Biochemist: This site on a Bacillaceae glyoxalase mixes greasy side chains with charged ones and exposed backbone. How does a helical minibinder cover the hydrophobic parts without leaving polar groups stripped of water and unpaired?

The target sequence: MDFHFKSIDHFQLASPNGSEDISRSFYHGILKLREVEKPETLKANGGVWFEAGSINIHIGTEEPFIPARKAHPALEIKNLPALKQHLIDNEISFIEDERLPGANRIYVADPFGNRIEILEWNK

The starting binder, 93 residues long: SDELEELMRRTREKLHKLQRILQRVLDEGRNSDPEELIRVFEETVRVLPGDKPVERHYRRIKRAVAEGDLETIINTIRAMVSLLALLLRLMAQ

The predicted pose of the binder on its target:
Amino acid sequence: MDFHFKSIDHFQLASPNGSEDISRSFYHGILKLREVEKPETLKANGGVWFEAGSINIHIGTEEPFIPARKAHPALEIKNLPALKQHLIDNEISFIEDERLPGANRIYVADPFGNRIEILEWNK
Amino acid sequence: SDELEELMRRTREKLHKLQRILQRVLDEGRNSDPEELIRVFEETVRVLPGDKPVERHYRRIKRAVAEGDLETIINTIRAMVSLLALLLRLMAQ
Repeated sequence: MDFHFKSIDHFQLASPNGSEDISRSFYHGILKLREVEKPETLKANGGVWFEAGSINIHIGTEEPFIPARKAHPALEIKNLPALKQHLIDNEISFIEDERLPGANRIYVADPFGNRIEILEWNK
Repeated sequence: SDELEELMRRTREKLHKLQRILQRVLDEGRNSDPEELIRVFEETVRVLPGDKPVERHYRRIKRAVAEGDLETIINTIRAMVSLLALLLRLMAQ
């Protein structure tokens, strides 16, 4: 029997200790991801977990916190124009990028400085 | 309360100043007024004393400006904008 990868199970980003409410404001309040309960054995570690469909994001805690310069996740979305308007309405900055053939995409920064790519394929 | 309303007004003022600076930096491809940028971050710390994420962004922007690290300058401004927008949303609830 051989092995094969199935999918991305989750990705983790970091935040400063004690920033869980700010994480909720951004990932749930703005991006509309749903908070999910952490396993009991991990609750003391801090942080918050979020999901939407097959997307699972763990916002962990890290002290000291320094955001990565380049490393970032990319989320595929349906209806990127609606997200852009929603970000504008909430005064969240984003950068549009058109260099990826076949996709429309933007980059946002979470309140800690984590870079997040969000894209919609044109097909 | 009047105190909360004034805090929100001052926070929003800094948010808008940072948005204008960010747009200028993106349009010009350089940080043409580094003293203004540092001053707005410093003023933001004074509006929100004790807010650890705000203080972290202030330390980060000072270093990025001193090093001429434009990519980090842009990312730090964007992070502070996101943070202030979210803090205003929390204050309004």

Structural biologist: We can compare variants, though all structures and binding effects here are predictions, with no binder made or measured. At the start, binder helix 4 lies across target Ile22, Phe26, Ala109 and Pro111. Helix 1 meets target Glu91, and helix 3 reaches target Glu63 and Phe112. Each swap goes into the parent, meaning the best design so far.

Biochemist: What does S82V do? Binder Ser82, in helix 4, hydrogen-bonds to the backbone of target Ala109.

Structural biologist: Predicted affinity is far lower. Val82 contacts target Ser25, Phe26, Ile92 and Pro111, with the binder in a different pose. Valine has no hydroxyl to offer the backbone, and its branched shape probably fits the original position poorly.

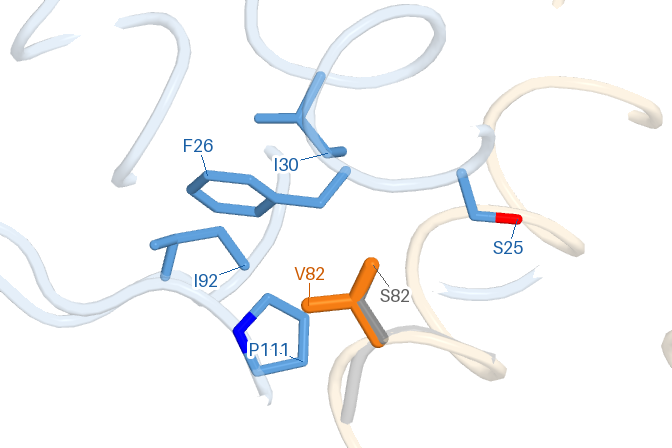
S82V near target Phe26, Ile92 and Pro111, with the parent overlaid on the variant's pose, the old side chain gray, the new one orange and target residues blue. Each close-up shows one of several predicted models, with close polar atoms joined by dashes; the description keeps to bonds found in a majority of the models.

Biochemist: In helix 1, Arg12 forms a salt bridge with target Glu91. What about R12F?

Structural biologist: That variant has much lower predicted affinity. Phe12 rests against Glu91, and binder His16 loses its hydrogen bond to the same glutamate. A ring is likely a poor substitute for polar partners around a carboxylate.

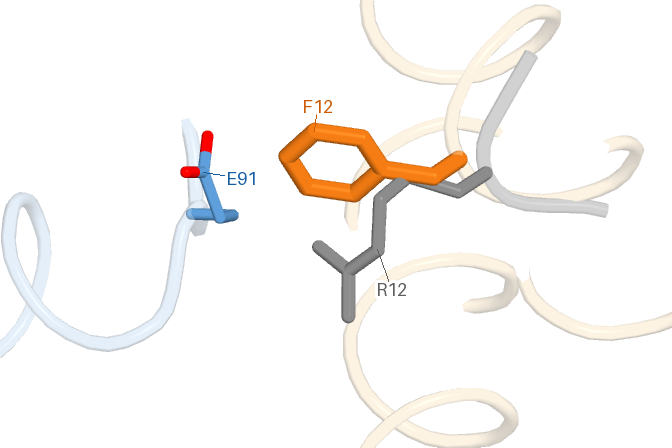
R12F beside target Glu91.

Biochemist: And E71L, where the helix 4 glutamate pairs with target Arg69 and Lys70?

Structural biologist: Predicted affinity is about the same, so the parent stays. Leu71 lies against both residues, binder Asn75 gains a hydrogen bond to the Arg69 backbone, and binder Leu83 leaves target Ile22. Gains and losses may cancel.

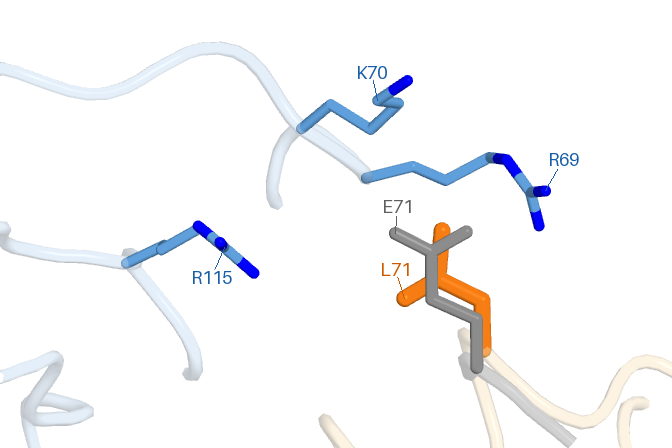
E71L with target Arg69, Lys70 and Arg115.

Biochemist: Binder Leu15 leans on target Glu91 from helix 1. How does L15M fare?

Structural biologist: It lowers predicted affinity. Met15 touches the same glutamate, so the contacts don't explain the drop.

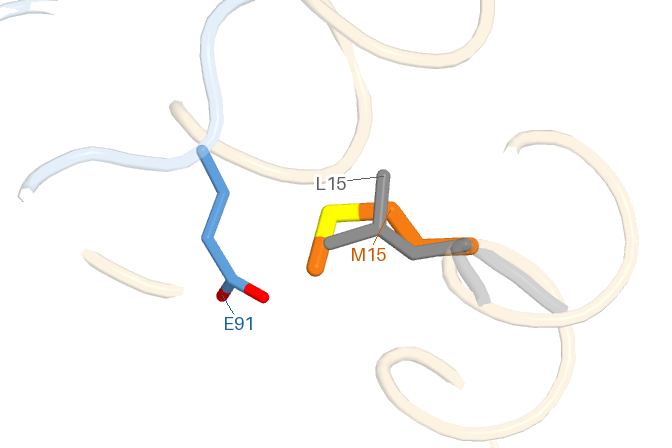
L15M next to target Glu91.

Biochemist: Further along that helix, Gln19 only grazes target Glu91. What comes of Q19N?

Structural biologist: There is little change in predicted affinity, and Gln19 stays. The shorter amide brushes target Ser93 instead, apparently trading one marginal contact for another.

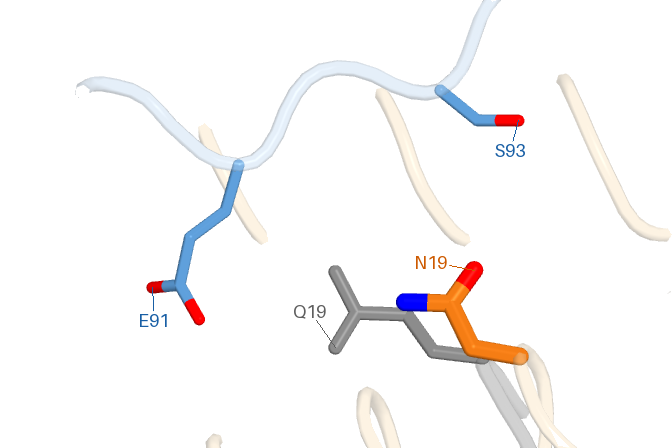
Q19N with target Glu91 and Ser93.

Biochemist: What about N75R in helix 4? The asparagine is in faint contact with target Arg69.

Structural biologist: Predicted affinity falls sharply. The binder adopts another pose, where Arg75 just reaches target Asp89. The long cation may be unwelcome near target Arg69, though the contacts don't establish that.

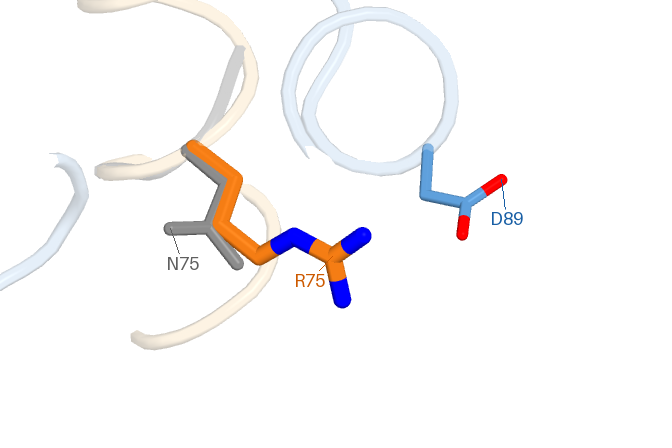
N75R and target Asp89, with the parent overlaid on the variant's pose.

Biochemist: Ala85, also in helix 4, sits against target Glu91. What happens with A85Y?

Structural biologist: The result is far lower predicted affinity. Tyr85 touches target Asn90 and Glu91 and hydrogen-bonds to Asn90. However, binder Ser82 loses its backbone partner, and binder Arg89 loses target Ile30 and Asn90. The ring seems to make its contacts at its neighbours' expense.

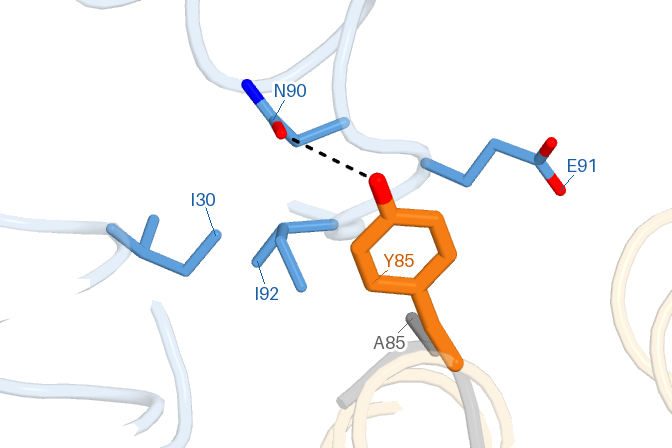
A85Y among target Ile30, Asn90, Glu91 and Ile92.

Biochemist: And V81Y, a turn earlier, where valine contacts target Ser93?

Structural biologist: Predicted affinity is again much lower. Tyr81 spreads over target Glu91, Ile92 and Ser93, but binder His16 loses its bond to Glu91, while binder Leu83 and Leu86 lose target Ile22 and Ile30, respectively. The added bulk may lever the helix away from that hydrophobic surface.

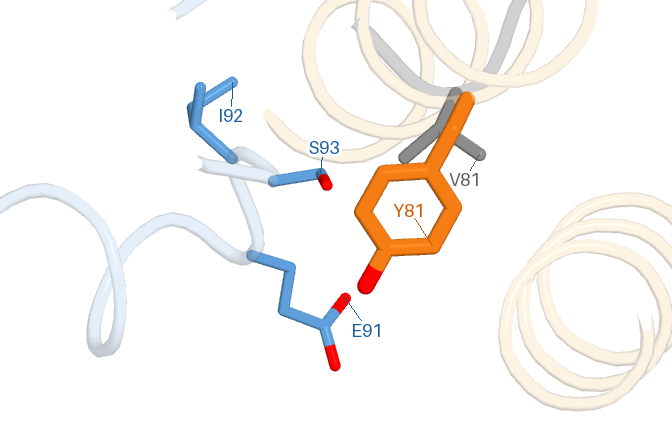
V81Y alongside target Glu91, Ile92 and Ser93.

Biochemist: Ala79 in helix 4 skims the target stretch from Ala109 to Gly113. What does A79W give?

Structural biologist: A large drop in predicted affinity. Trp79 covers target Pro111, Phe112 and Gly113 and hydrogen-bonds to the Pro111 backbone. The pose shifts, and despite some new contacts elsewhere, binder Arg56 loses target Pro16 and Glu63. There is probably too little room for an indole.

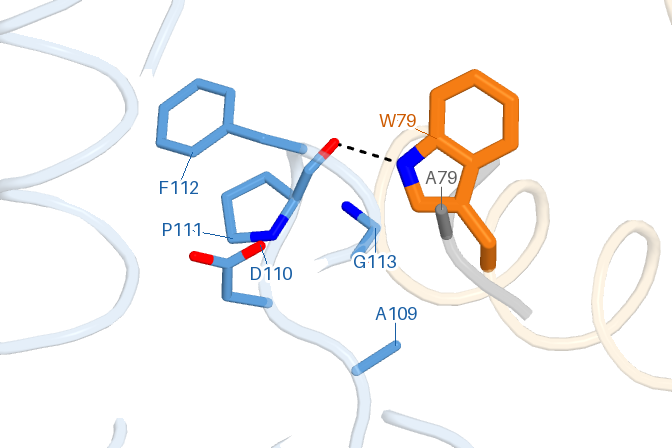
A79W facing target Ala109 through Gly113.

Biochemist: What about A79V, at that same lightly touching alanine?

Structural biologist: Predicted affinity is lower. Val79 meets target Pro111 and Gly113, and among the rearrangements, binder Ser82 loses its backbone bond while binder Leu15 and His16 release target Glu91. Even modest bulk appears to disturb how the helix sits.

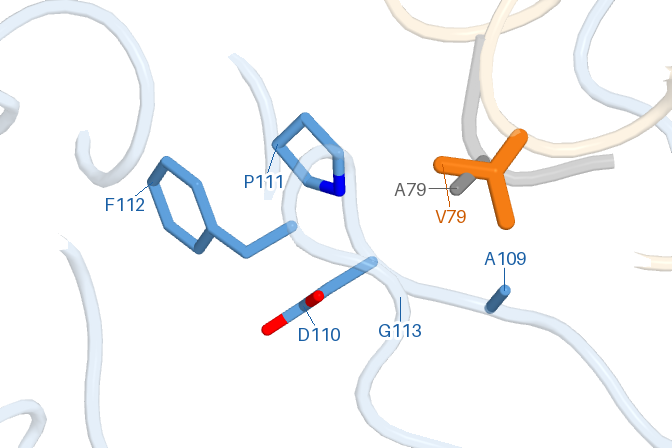
A79V facing target Ala109 through Gly113.

Biochemist: In helix 3, Pro53 scarcely reaches target Ile22. How does P53I compare?

Structural biologist: Predicted affinity is higher, and this variant becomes the parent. Ile53 nestles against target Ile22 and Phe112, plausibly covering hydrophobic surface that the compact proline leaves open.

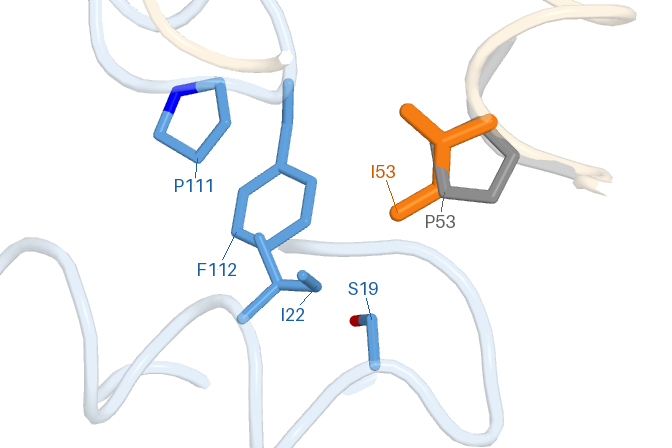
P53I near target Ser19, Ile22, Pro111 and Phe112.

Biochemist: On that parent, what does A79E do? Binder Ala79 still skims target Ala109 through Gly113.

Structural biologist: It makes predicted affinity far lower. Glu79 contacts target Ala109 and Gly113. Helix 4 gains some contacts, but helix 3 loses interactions with target Glu63, Pro67 and Phe112. Since tryptophan, valine and glutamate all cost something here, size is the likely shared problem, perhaps compounded by burying a charge.

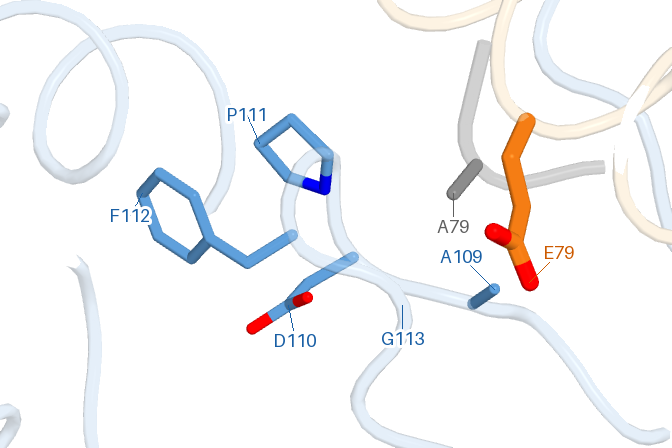
A79E facing target Ala109 through Gly113.

Biochemist: And S82W, replacing the binder serine that bonds to the backbone of target Ala109?

Structural biologist: Predicted affinity is much lower. The variant cannot be placed reliably on the target, so it has no contacts to interpret. Together with valine, this suggests that the position needs a small hydrogen-bonding side chain.

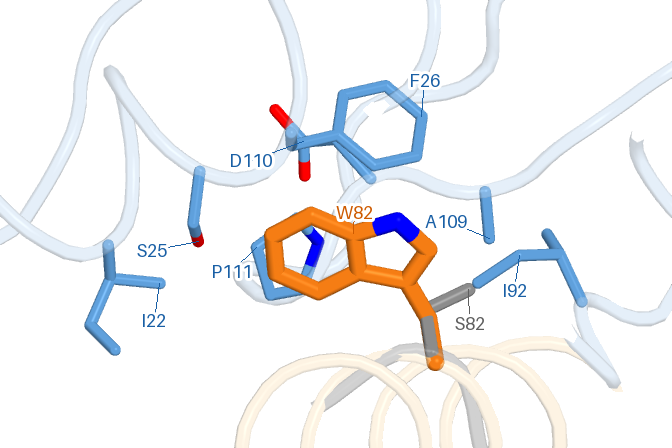
S82W overlaid on the parent's pose, near target Phe26, Ile92, Ala109 and Pro111.

Biochemist: Binder Leu90, late in helix 4, lightly brushes target Ile22 and Ser25. What about L90F?

Structural biologist: Predicted affinity hardly moves, and leucine stays. Phe90 finds no consistent target contact, so this position probably contributes little.

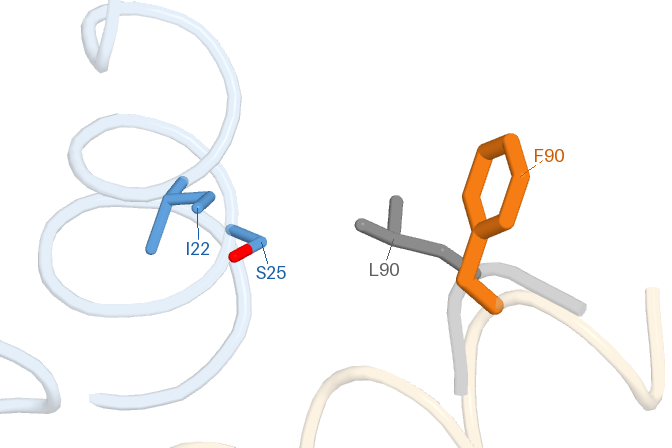
L90F with target Ile22 and Ser25.

Biochemist: A turn back, Leu86 lies against target Ser25, Phe26, Ile30 and Pro111. What follows from L86V?

Structural biologist: Higher predicted affinity, so the swap joins P53I in the parent. Val86 contacts target Ile22, Ser25 and Phe26. Binder Ser82 gains target Pro111 and binder Arg89 gains target Gly29, although binder Ala85 leaves target Glu91. A shorter hydrophobic side chain may let the helix settle closer.

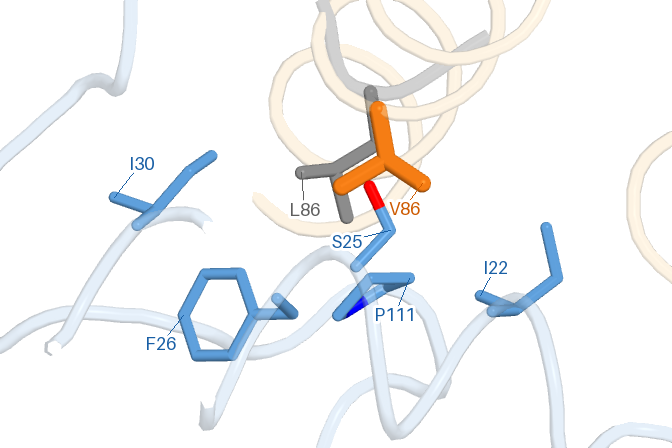
L86V among target Ile22, Ser25, Phe26, Ile30 and Pro111.

Biochemist: Arg60 in helix 3 rests on target Pro67. How does R60M do?

Structural biologist: The variant roughly matches the parent in predicted affinity and isn't kept. Met60 only grazes target Ile66, and binder Ile53 loses target Ile22. Neither lost contact seems decisive.

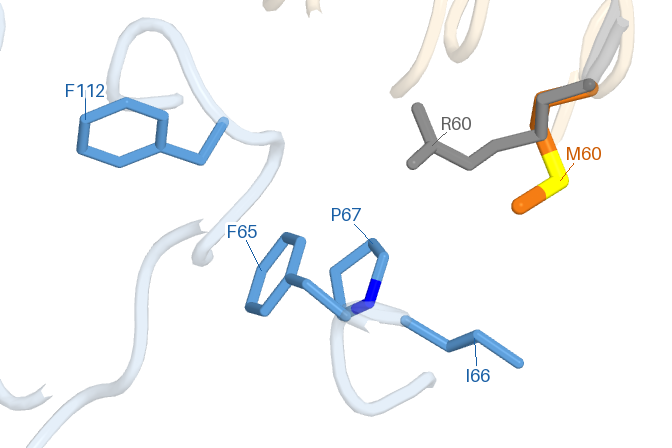
R60M near target Phe65, Ile66, Pro67 and Phe112.

Biochemist: What about R89K? That helix 4 arginine now touches target Gly29 and hydrogen-bonds to its backbone.

Structural biologist: Predicted affinity is essentially unchanged, so arginine remains. Lys89 contacts and hydrogen-bonds to target Asn90 instead, which looks like an even exchange of polar partners.

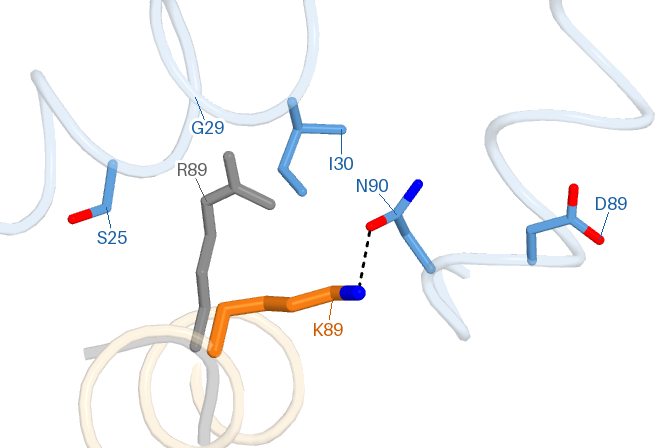
R89K with target Gly29, Ile30 and Asn90.

Biochemist: Arg78 in helix 4 lies along target Ile95, Val108 and Ala109 and hydrogen-bonds to the backbone of target Tyr107. What does R78A do?

Structural biologist: Predicted affinity comes out higher, and the swap is carried forward. Ala78 makes only slight contact with Ile95 and Ala109. Elsewhere, binder Ile74 gains target Ile95, binder Gln19 bonds to target Ser93, and binder Arg56 bonds to the backbone of target Phe65. Binder Ile53 loses target Ile22, and binder Glu71 loses its salt bridge to target Arg69. Arginine's bulk and the cost of shedding its water may outweigh the contacts it makes.

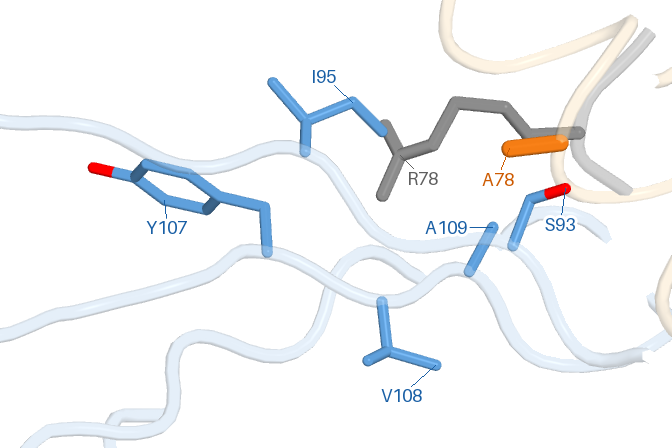
R78A beside target Ile95, Tyr107, Val108 and Ala109.

Biochemist: With binder Gln19 now hydrogen-bonded to target Ser93, what about Q19H?

Structural biologist: Predicted affinity stays about level, and the parent keeps glutamine. His19 touches target Glu91 and Ser93, bonding to Ser93 and the Glu91 backbone, while binder Ser82 gains target Phe26. The extra contacts bring no clear benefit, perhaps because new hydrogen bonds merely replace those to water.

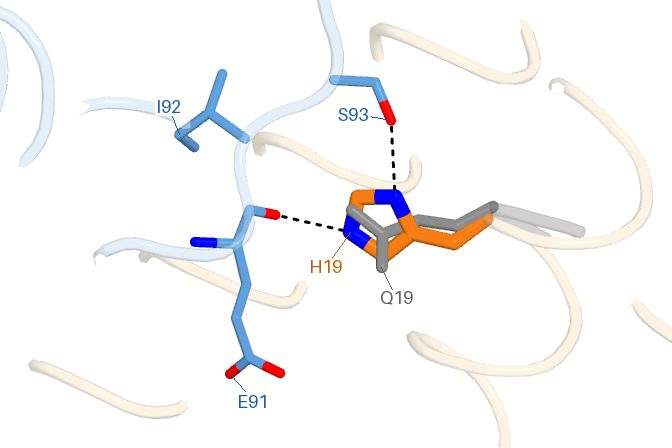
Q19H alongside target Glu91, Ile92 and Ser93.

Biochemist: Which design ranks highest overall?

Structural biologist: The one carrying P53I/R78A/L86V. Its predicted affinity is far higher than the starting binder's, and its interface is modelled with confidence.

Its sequence: SDELEELMRRTREKLHKLQRILQRVLDEGRNSDPEELIRVFEETVRVLPGDKIVERHYRRIKRAVAEGDLETIINTIAAMVSLLAVLLRLMAQ

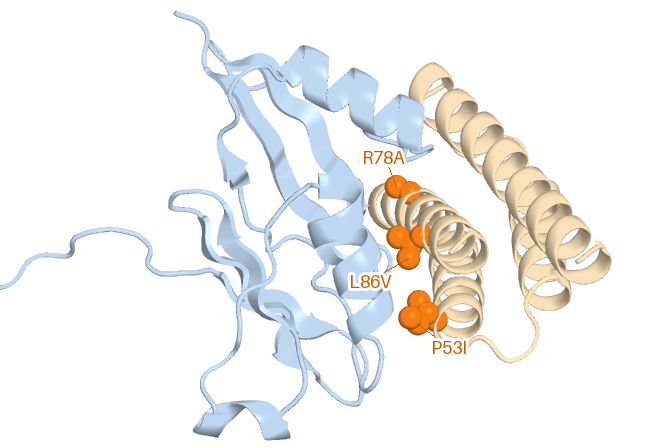
The whole complex, with the target pale blue, the binder pale orange and the P53I/R78A/L86V side chains as orange spheres.

Biochemist: So what does this target want from a binder?

Structural biologist: The predictions favor a helix 4 with compact side chains facing the target. That means alanine at binder positions 78 and 79, serine at 82 to bond with the backbone of target Ala109, and valine at 86 against target Ile22, Ser25, Phe26 and Pro111, with binder Leu83 alongside.

On helix 3, they favor a hydrophobic isoleucine at 53 against target Phe112, while binder His57 bonds to the backbone of target Pro111 and binder Arg56 pairs with target Glu63. On helix 1, they favor keeping Arg12 and Leu15, which surround target Glu91 together with binder His16. Binder positions 19, 60, 71, 89 and 90 tolerate the swaps tried.

The predictions argue against trading the salt bridge at binder position 12 for a ring, placing arginine at 75, or enlarging 79, 81, 82 or 85. Along that face, a bigger side chain often gains contacts of its own while the interface around it loses out.